The starting design was a 66-residue helical minibinder modelled against a putative sulfur carrier protein from Gammaproteobacteria.

Target sequence: MSTIQVELPAALQPLADGAAVMALDGTSVGDALAALQARHLAVGQRILTRGGALREHVNIFLDEDDVRALAGLETPLAGYRRMTIVPSVAGG

Starting design: SLEYIAESFRKLGNSKALLAFLKAYNEYLKTGDKEAFRRKSREIFARNLSPEERERSEKELEEYLA

Modelled complex:
Amino acid sequence: MSTIQVELPAALQPLADGAAVMALDGTSVGDALAALQARHLAVGQRILTRGGALREHVNIFLDEDDVRALAGLETPLAGYRRMTIVPSVAGG
Amino acid sequence: SLEYIAESFRKLGNSKALLAFLKAYNEYLKTGDKEAFRRKSREIFARNLSPEERERSEKELEEYLA
């Protein structure tokens, strides 16, 4: 069980009552995102599909590591301090 | 396009540079400050790209900002 500081992109912050950063707990990236969605449903819906997969246009970094280059949603949080959620530039 | 730039960093496996660039872009969307985005992007390109890649990425950036 790890605590991670999750940073939201500006476009999602209004959906999180204006929060830019929040502390979430979990063992994996997926656990932290589930906790995020439980706290702010609309934020979670922008990040995850209904099937629980990471949406294609969404990038997640643990510190400076791209989780898609690791184990994706199964990537352990232990050893990391910050999770940054950033949409890709796709779609203009 | 900015997609070309982001994909260039992704193909290089340089997630630090990719993150830095995406954060600069996100800040630009928030502020509308083209000069800040250009300046930060050029710093990222200079640190992380070959001269040829830098020139192409700067061209793509300027086409986007035009």

The binder lay with its second helix across the target's strands. Its Leu18, Leu19 and Leu22 gathered around the target's Phe61, with Leu19 also reaching Glu64 and Thr84, and Leu22 reaching Asn59 and Val86. At one end of this helix, Ser15 and Lys16 met the target's acidic loop, Glu64 to Asp66. Further along, Lys23 formed a salt bridge with the target's Glu7, while Asn26 and Lys30 rested on its Pro9 and Ala10. The binder's Leu2, Glu3 and Tyr25 surrounded Val89 in the target's tail.

All structures and outcomes described here were computed by a model, and binding was never measured.

## Round 1: E3K

E3K left predicted affinity essentially unchanged and was not kept. In the first helix, Glu3 had lain against the target's Val89 and Ala90 and hydrogen-bonded to the Gly91 backbone. Lysine only grazed Val89 and Gly91, while the binder's Leu22 gained contact with Ser88. The hydrogen bond appeared dispensable.

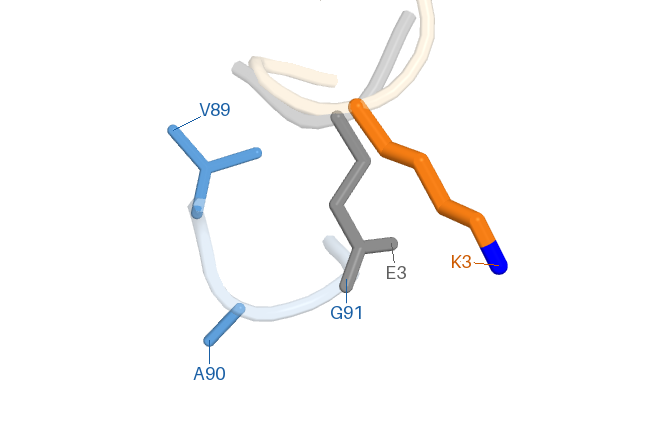
E3K beside the target's Val89, Ala90 and Gly91, with the old side chain gray, the new one orange and target residues blue. These views use one predicted model apiece and draw its polar contacts as dashes; a bond that most other predictions lack is treated as absent in the text.

## Round 2: E3Q/N26Y/Y64L

E3Q/N26Y/Y64L was predicted to impair binding and was dropped. The binder's Glu3 had touched the target's tail and Asn26 its Pro9, while Tyr64, in the fourth helix, had no consistent contact. None of the replacements could be placed reliably, so the cause remained unclear.

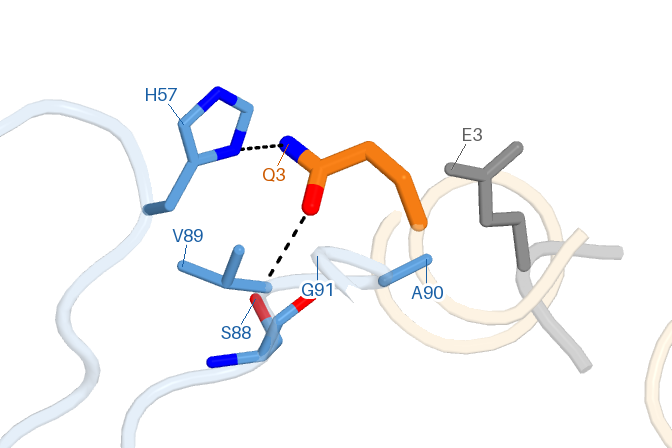
E3Q with the target's His57 and Ser88 to Gly91.

## Round 3: K30H

With K30H, the design was expected to be a stronger binder, and it became the best design so far. Both residues, late in the second helix, lay against the target's Ala10. A compact ring may suit that small nonpolar side chain better than a flexible, charged lysine, though the contacts showed no difference.

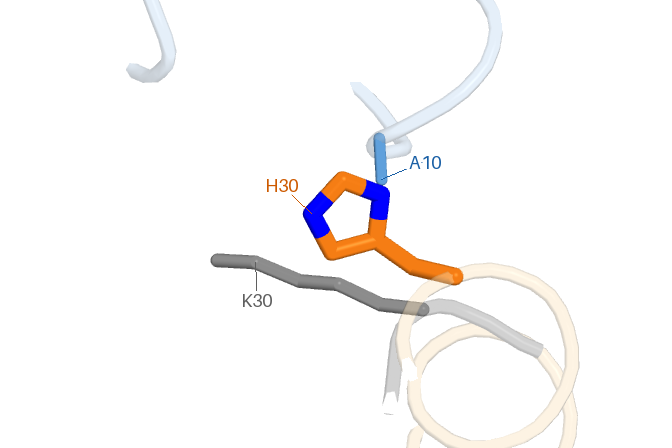
K30H next to the target's Ala10.

## Round 4: N26D

Predicted affinity was higher with N26D, which was carried forward. In the best design so far, Asn26 had only brushed the target's Pro9, Ala10, Val86 and Pro87. Aspartate settled against both prolines and hydrogen-bonded to the Ala10 backbone. The binder's Tyr25 also gained contact with Pro87, and Glu3 regained its bond to Gly91. A carboxylate is a good acceptor for a backbone NH, and it probably anchored this end of the helix.

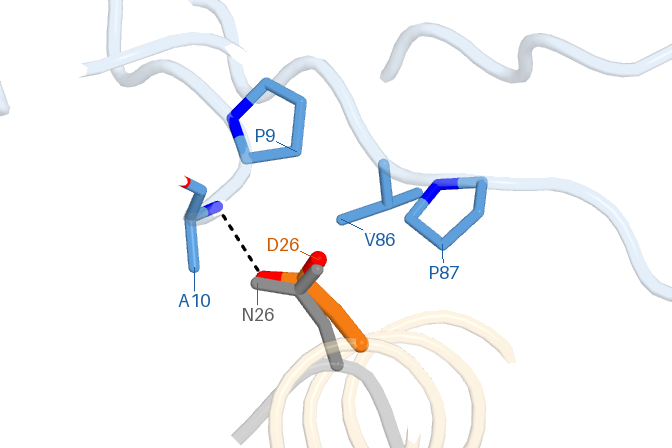
N26D among the target's Pro9, Ala10, Val86 and Pro87.

## Round 5: E3K/L18K/S50P/E53I

E3K/L18K/S50P/E53I was predicted to improve binding, and all four substitutions were kept. Lys18 preserved leucine's contact with the target's Phe61 and added a salt bridge to Asp66. Lysine can do both because its charge sits at the end of a hydrocarbon stem. Lys3 again loosened the contact with the tail. Position 50, in a binder loop, and position 53, in the fourth helix, had no lasting target contact before or after. The salt bridge was a plausible contributor, but its share was not isolated.

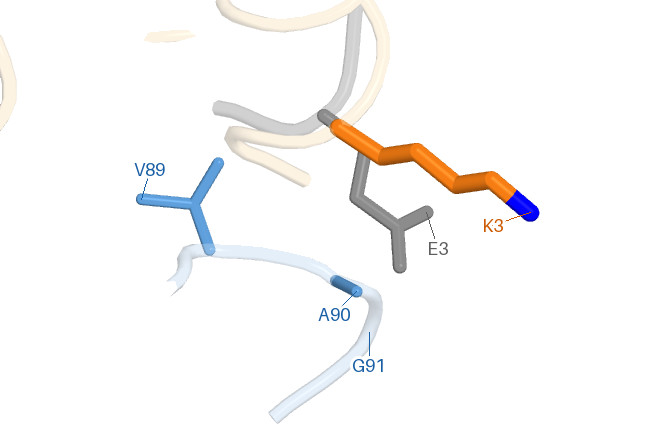
E3K alongside the target's Val89, Ala90 and Gly91.

## Round 6: K3N/K18L/E27S

K3N/K18L/E27S was expected to bind about as well as the best design so far, and was not adopted. Asn3, like lysine, only skimmed the target's tail, and position 27 stayed clear of the target. Leu18 held on to Phe61 but gave up the Asp66 salt bridge. Either that bridge was worth little or the other substitutions offset its loss.

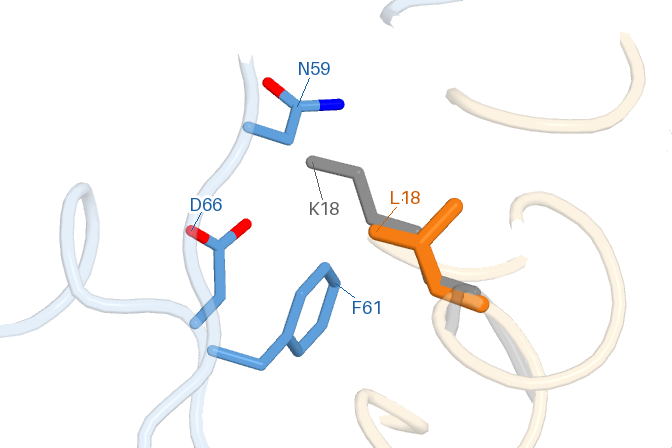
K18L near the target's Asn59, Phe61 and Asp66.

## Round 7: L19V

L19V was predicted to impair binding severely and was rejected. Leu19, in the middle of the interface, had spanned the target's Phe61 and Thr84, whereas valine reached only Phe61. The shorter side chain probably left a gap, and its branching near the backbone also suits a helix less well.

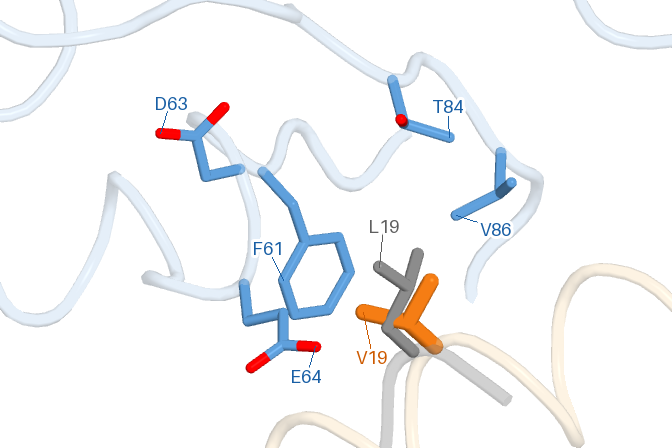
L19V facing the target's Phe61, Glu64, Thr84 and Val86.

## Round 8: L19A

Predicted affinity was far lower with L19A, so leucine stayed. Where Leu19 had touched the target's Phe61 and Thr84, the position of alanine was uncertain. Since alanine favors helices, the two results together pointed to lost nonpolar bulk more than to helix stability.

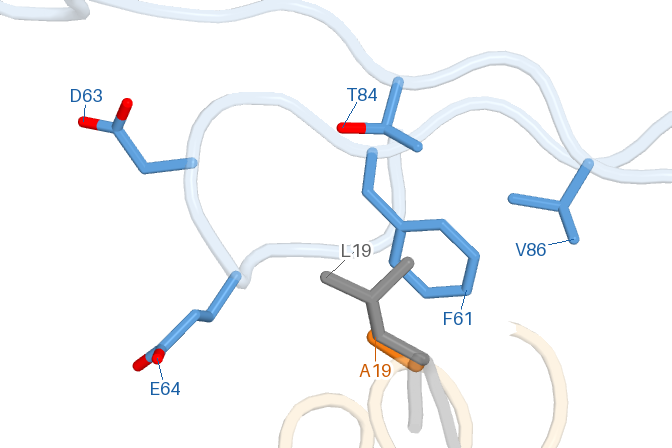
L19A facing the target's Phe61, Glu64, Thr84 and Val86.

## Round 9: A6W

The A6W variant was expected to be a much weaker binder and was discarded. Ala6, in the first helix, had made only glancing contact with the target's Val89. Tryptophan pressed against that valine, but the binder's Tyr25 and Leu29 both lost contact with Pro87. The large ring may have wedged the tail away from the second helix.

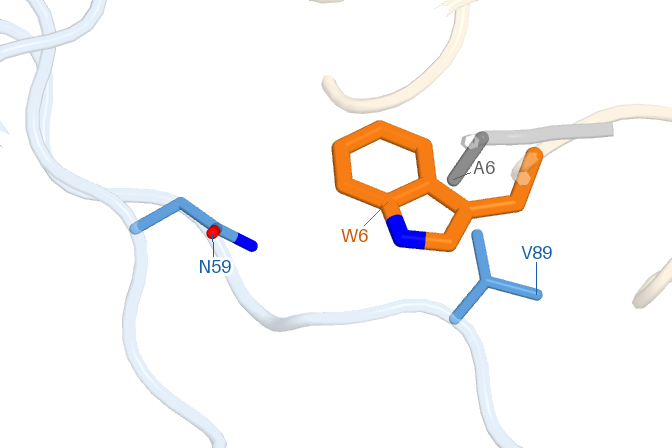
A6W with the target's Asn59 and Val89.

## Round 10: D26N

Reverting with D26N lowered predicted affinity, and aspartate was retained. Asparagine still touched the target's Pro87 but lost Pro9 and the hydrogen bond to Ala10. The binder's Tyr25 and Leu29 also left Pro87, although Leu22 picked up Ser88. The two side chains are nearly the same size, so this result and round 4 suggested that the carboxylate itself mattered.

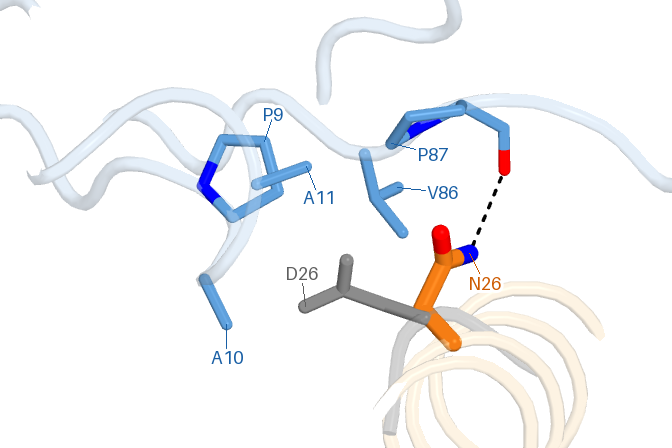
D26N amid the target's Pro9, Ala10, Ala11, Val86 and Pro87.

## Round 11: F21Y

F21Y gave what was expected to be a weaker binder, and it was set aside. Both rings, on the second helix, made only marginal contact with the target's Val89, but with tyrosine the binder's Leu29 lost Pro87. The added hydroxyl gained no target partner and may have disturbed the local fit.

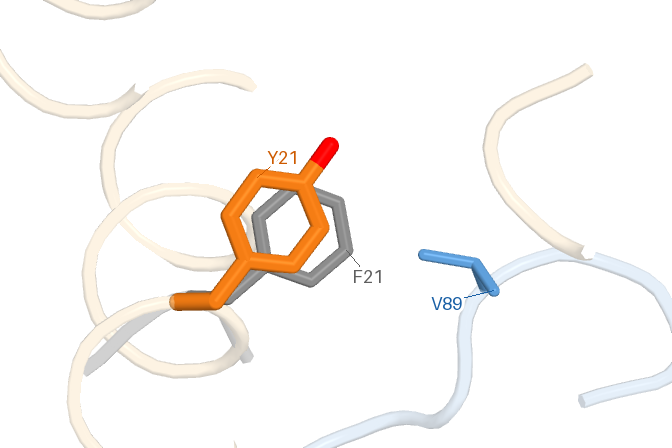
F21Y close to the target's Val89.

## Round 12: S15H/Y25L/H30K

For S15H/Y25L/H30K, predicted affinity was far lower, and none of the three was kept. His15 leaned on the target's Asp66, where serine had lightly touched Phe61 and the acidic loop. Leu25 merely grazed Val89, whereas tyrosine had covered both Pro87 and Val89. Lys30 still met Ala10 but undid the gain of round 3. Any of them could have contributed.

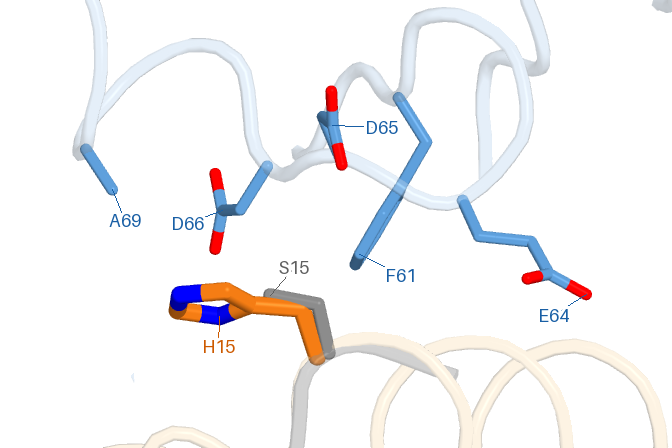
S15H by the target's Phe61, Glu64, Asp65 and Asp66.

## Round 13: S15N

S15N was predicted to impair binding and was not retained. At the start of the second helix, asparagine brushed the target's Phe61, Glu64 and Asp66 much as serine had, but no longer Asp65. The binder's Lys18 gained a hydrogen bond to the Gly92 backbone. These contacts did not explain the loss, though a small side chain may fit best here.

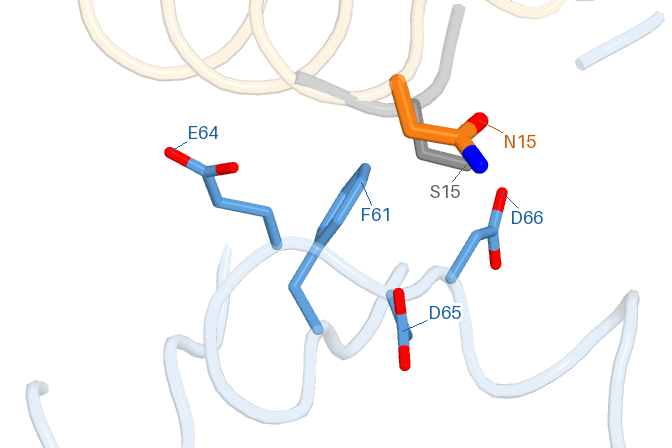
S15N by the target's Phe61, Glu64, Asp65 and Asp66.

## Round 14: I5V/R10T/E27A

Predicted affinity rose with I5V/R10T/E27A, making this the best design so far. Positions 5 and 10 in the binder's first helix and 27 in its second had no persistent target contact before or after. The gain may have come indirectly, through the binder's own fold, and could not be assigned to one substitution.

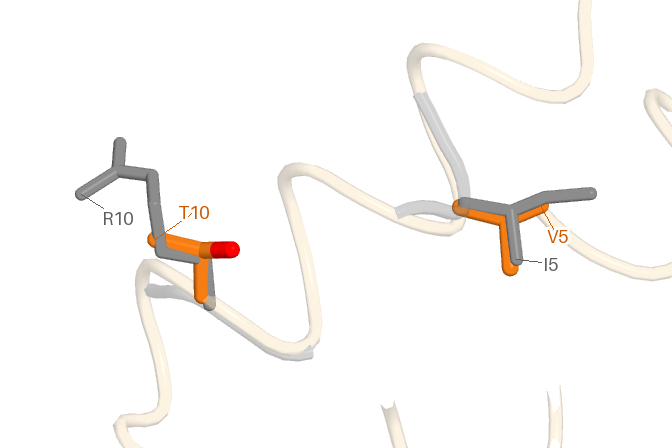
I5V and R10T, with no target residue near enough to be drawn.

## Round 15: K23R/Y25L/N48S

K23R/Y25L/N48S was predicted to impair binding greatly and was abandoned. Arg23 kept lysine's salt bridge to the target's Glu7, remained near the like-charged Arg82 and added a hydrogen bond to Thr84. Leu25 touched Val89 but lost Pro87, as did the binder's Leu29. Position 48, in the third helix, stayed off the target. Y25L had now featured in two large losses, which cast suspicion on removing the aromatic ring, although it was never tested alone.

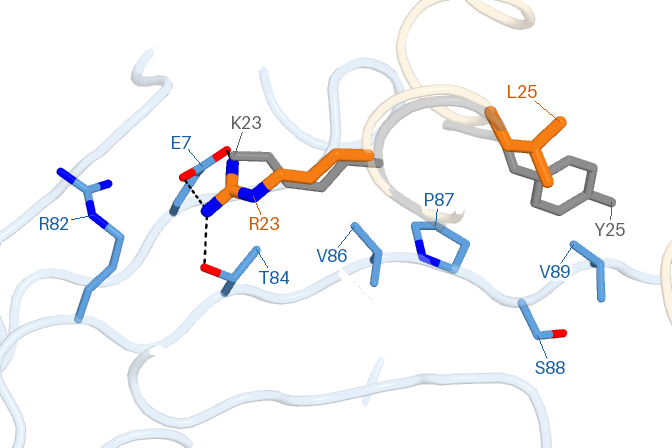
K23R and Y25L with the target's Glu7, Arg82, Thr84, Pro87 and Val89.

## Round 16: K18T

With K18T, predicted affinity was lower, and lysine remained. Threonine touched the target's Phe61 but made no salt bridge to Asp66, while the binder's Ser15 gained a hydrogen bond to the Glu64 backbone. Leucine had also lacked the bridge in round 6 without an evident cost, so threonine's shortness or poor helix propensity may have mattered as much as charge.

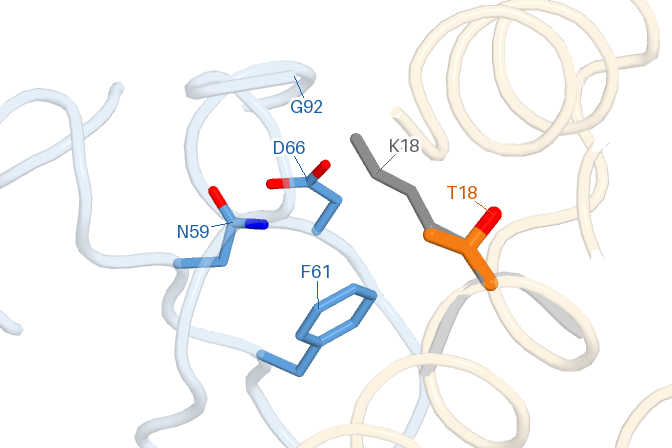
K18T with the target's Asn59, Phe61, Asp66 and Gly92.

## The final design

The best design overall came from round 14 and carried E3K/I5V/R10T/L18K/N26D/E27A/K30H/S50P/E53I. Its interface was modelled with confidence, and it was expected to be a much stronger binder than the starting design.

Final design: SLKYVAESFTKLGNSKAKLAFLKAYDAYLHTGDKEAFRRKSREIFARNLPPEIRERSEKELEEYLA

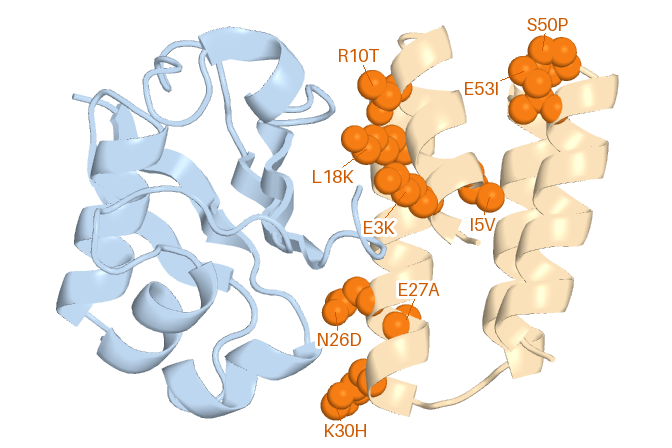
The final complex, with the target pale blue, the binder pale orange and side chains that differ from the start as orange spheres.

## What the predictions favored

The binder's second helix carried the interface. The predictions favored a full-length leucine at position 19 over the target's Phe61 and Thr84, flanked by Leu22, which was never varied. Position 18 suited a long side chain against Phe61, with lysine also reaching Asp66. Lys23 paired with the target's Glu7 in the final design, though its contribution was not isolated.

At the far end of the helix, the predictions preferred aspartate at 26 to bond with the Ala10 backbone, histidine at 30 and, less certainly, tyrosine at 25 across Pro87 and Val89. Position 3 appeared tolerant.

They disfavored shortening Leu19, placing threonine at 18, and enlarging Ala6, Ser15 or Phe21 in the ways tried. Several variants with lower predicted affinity had lost the contact of Tyr25 or Leu29 with the target's Pro87, and new contacts elsewhere did not compensate.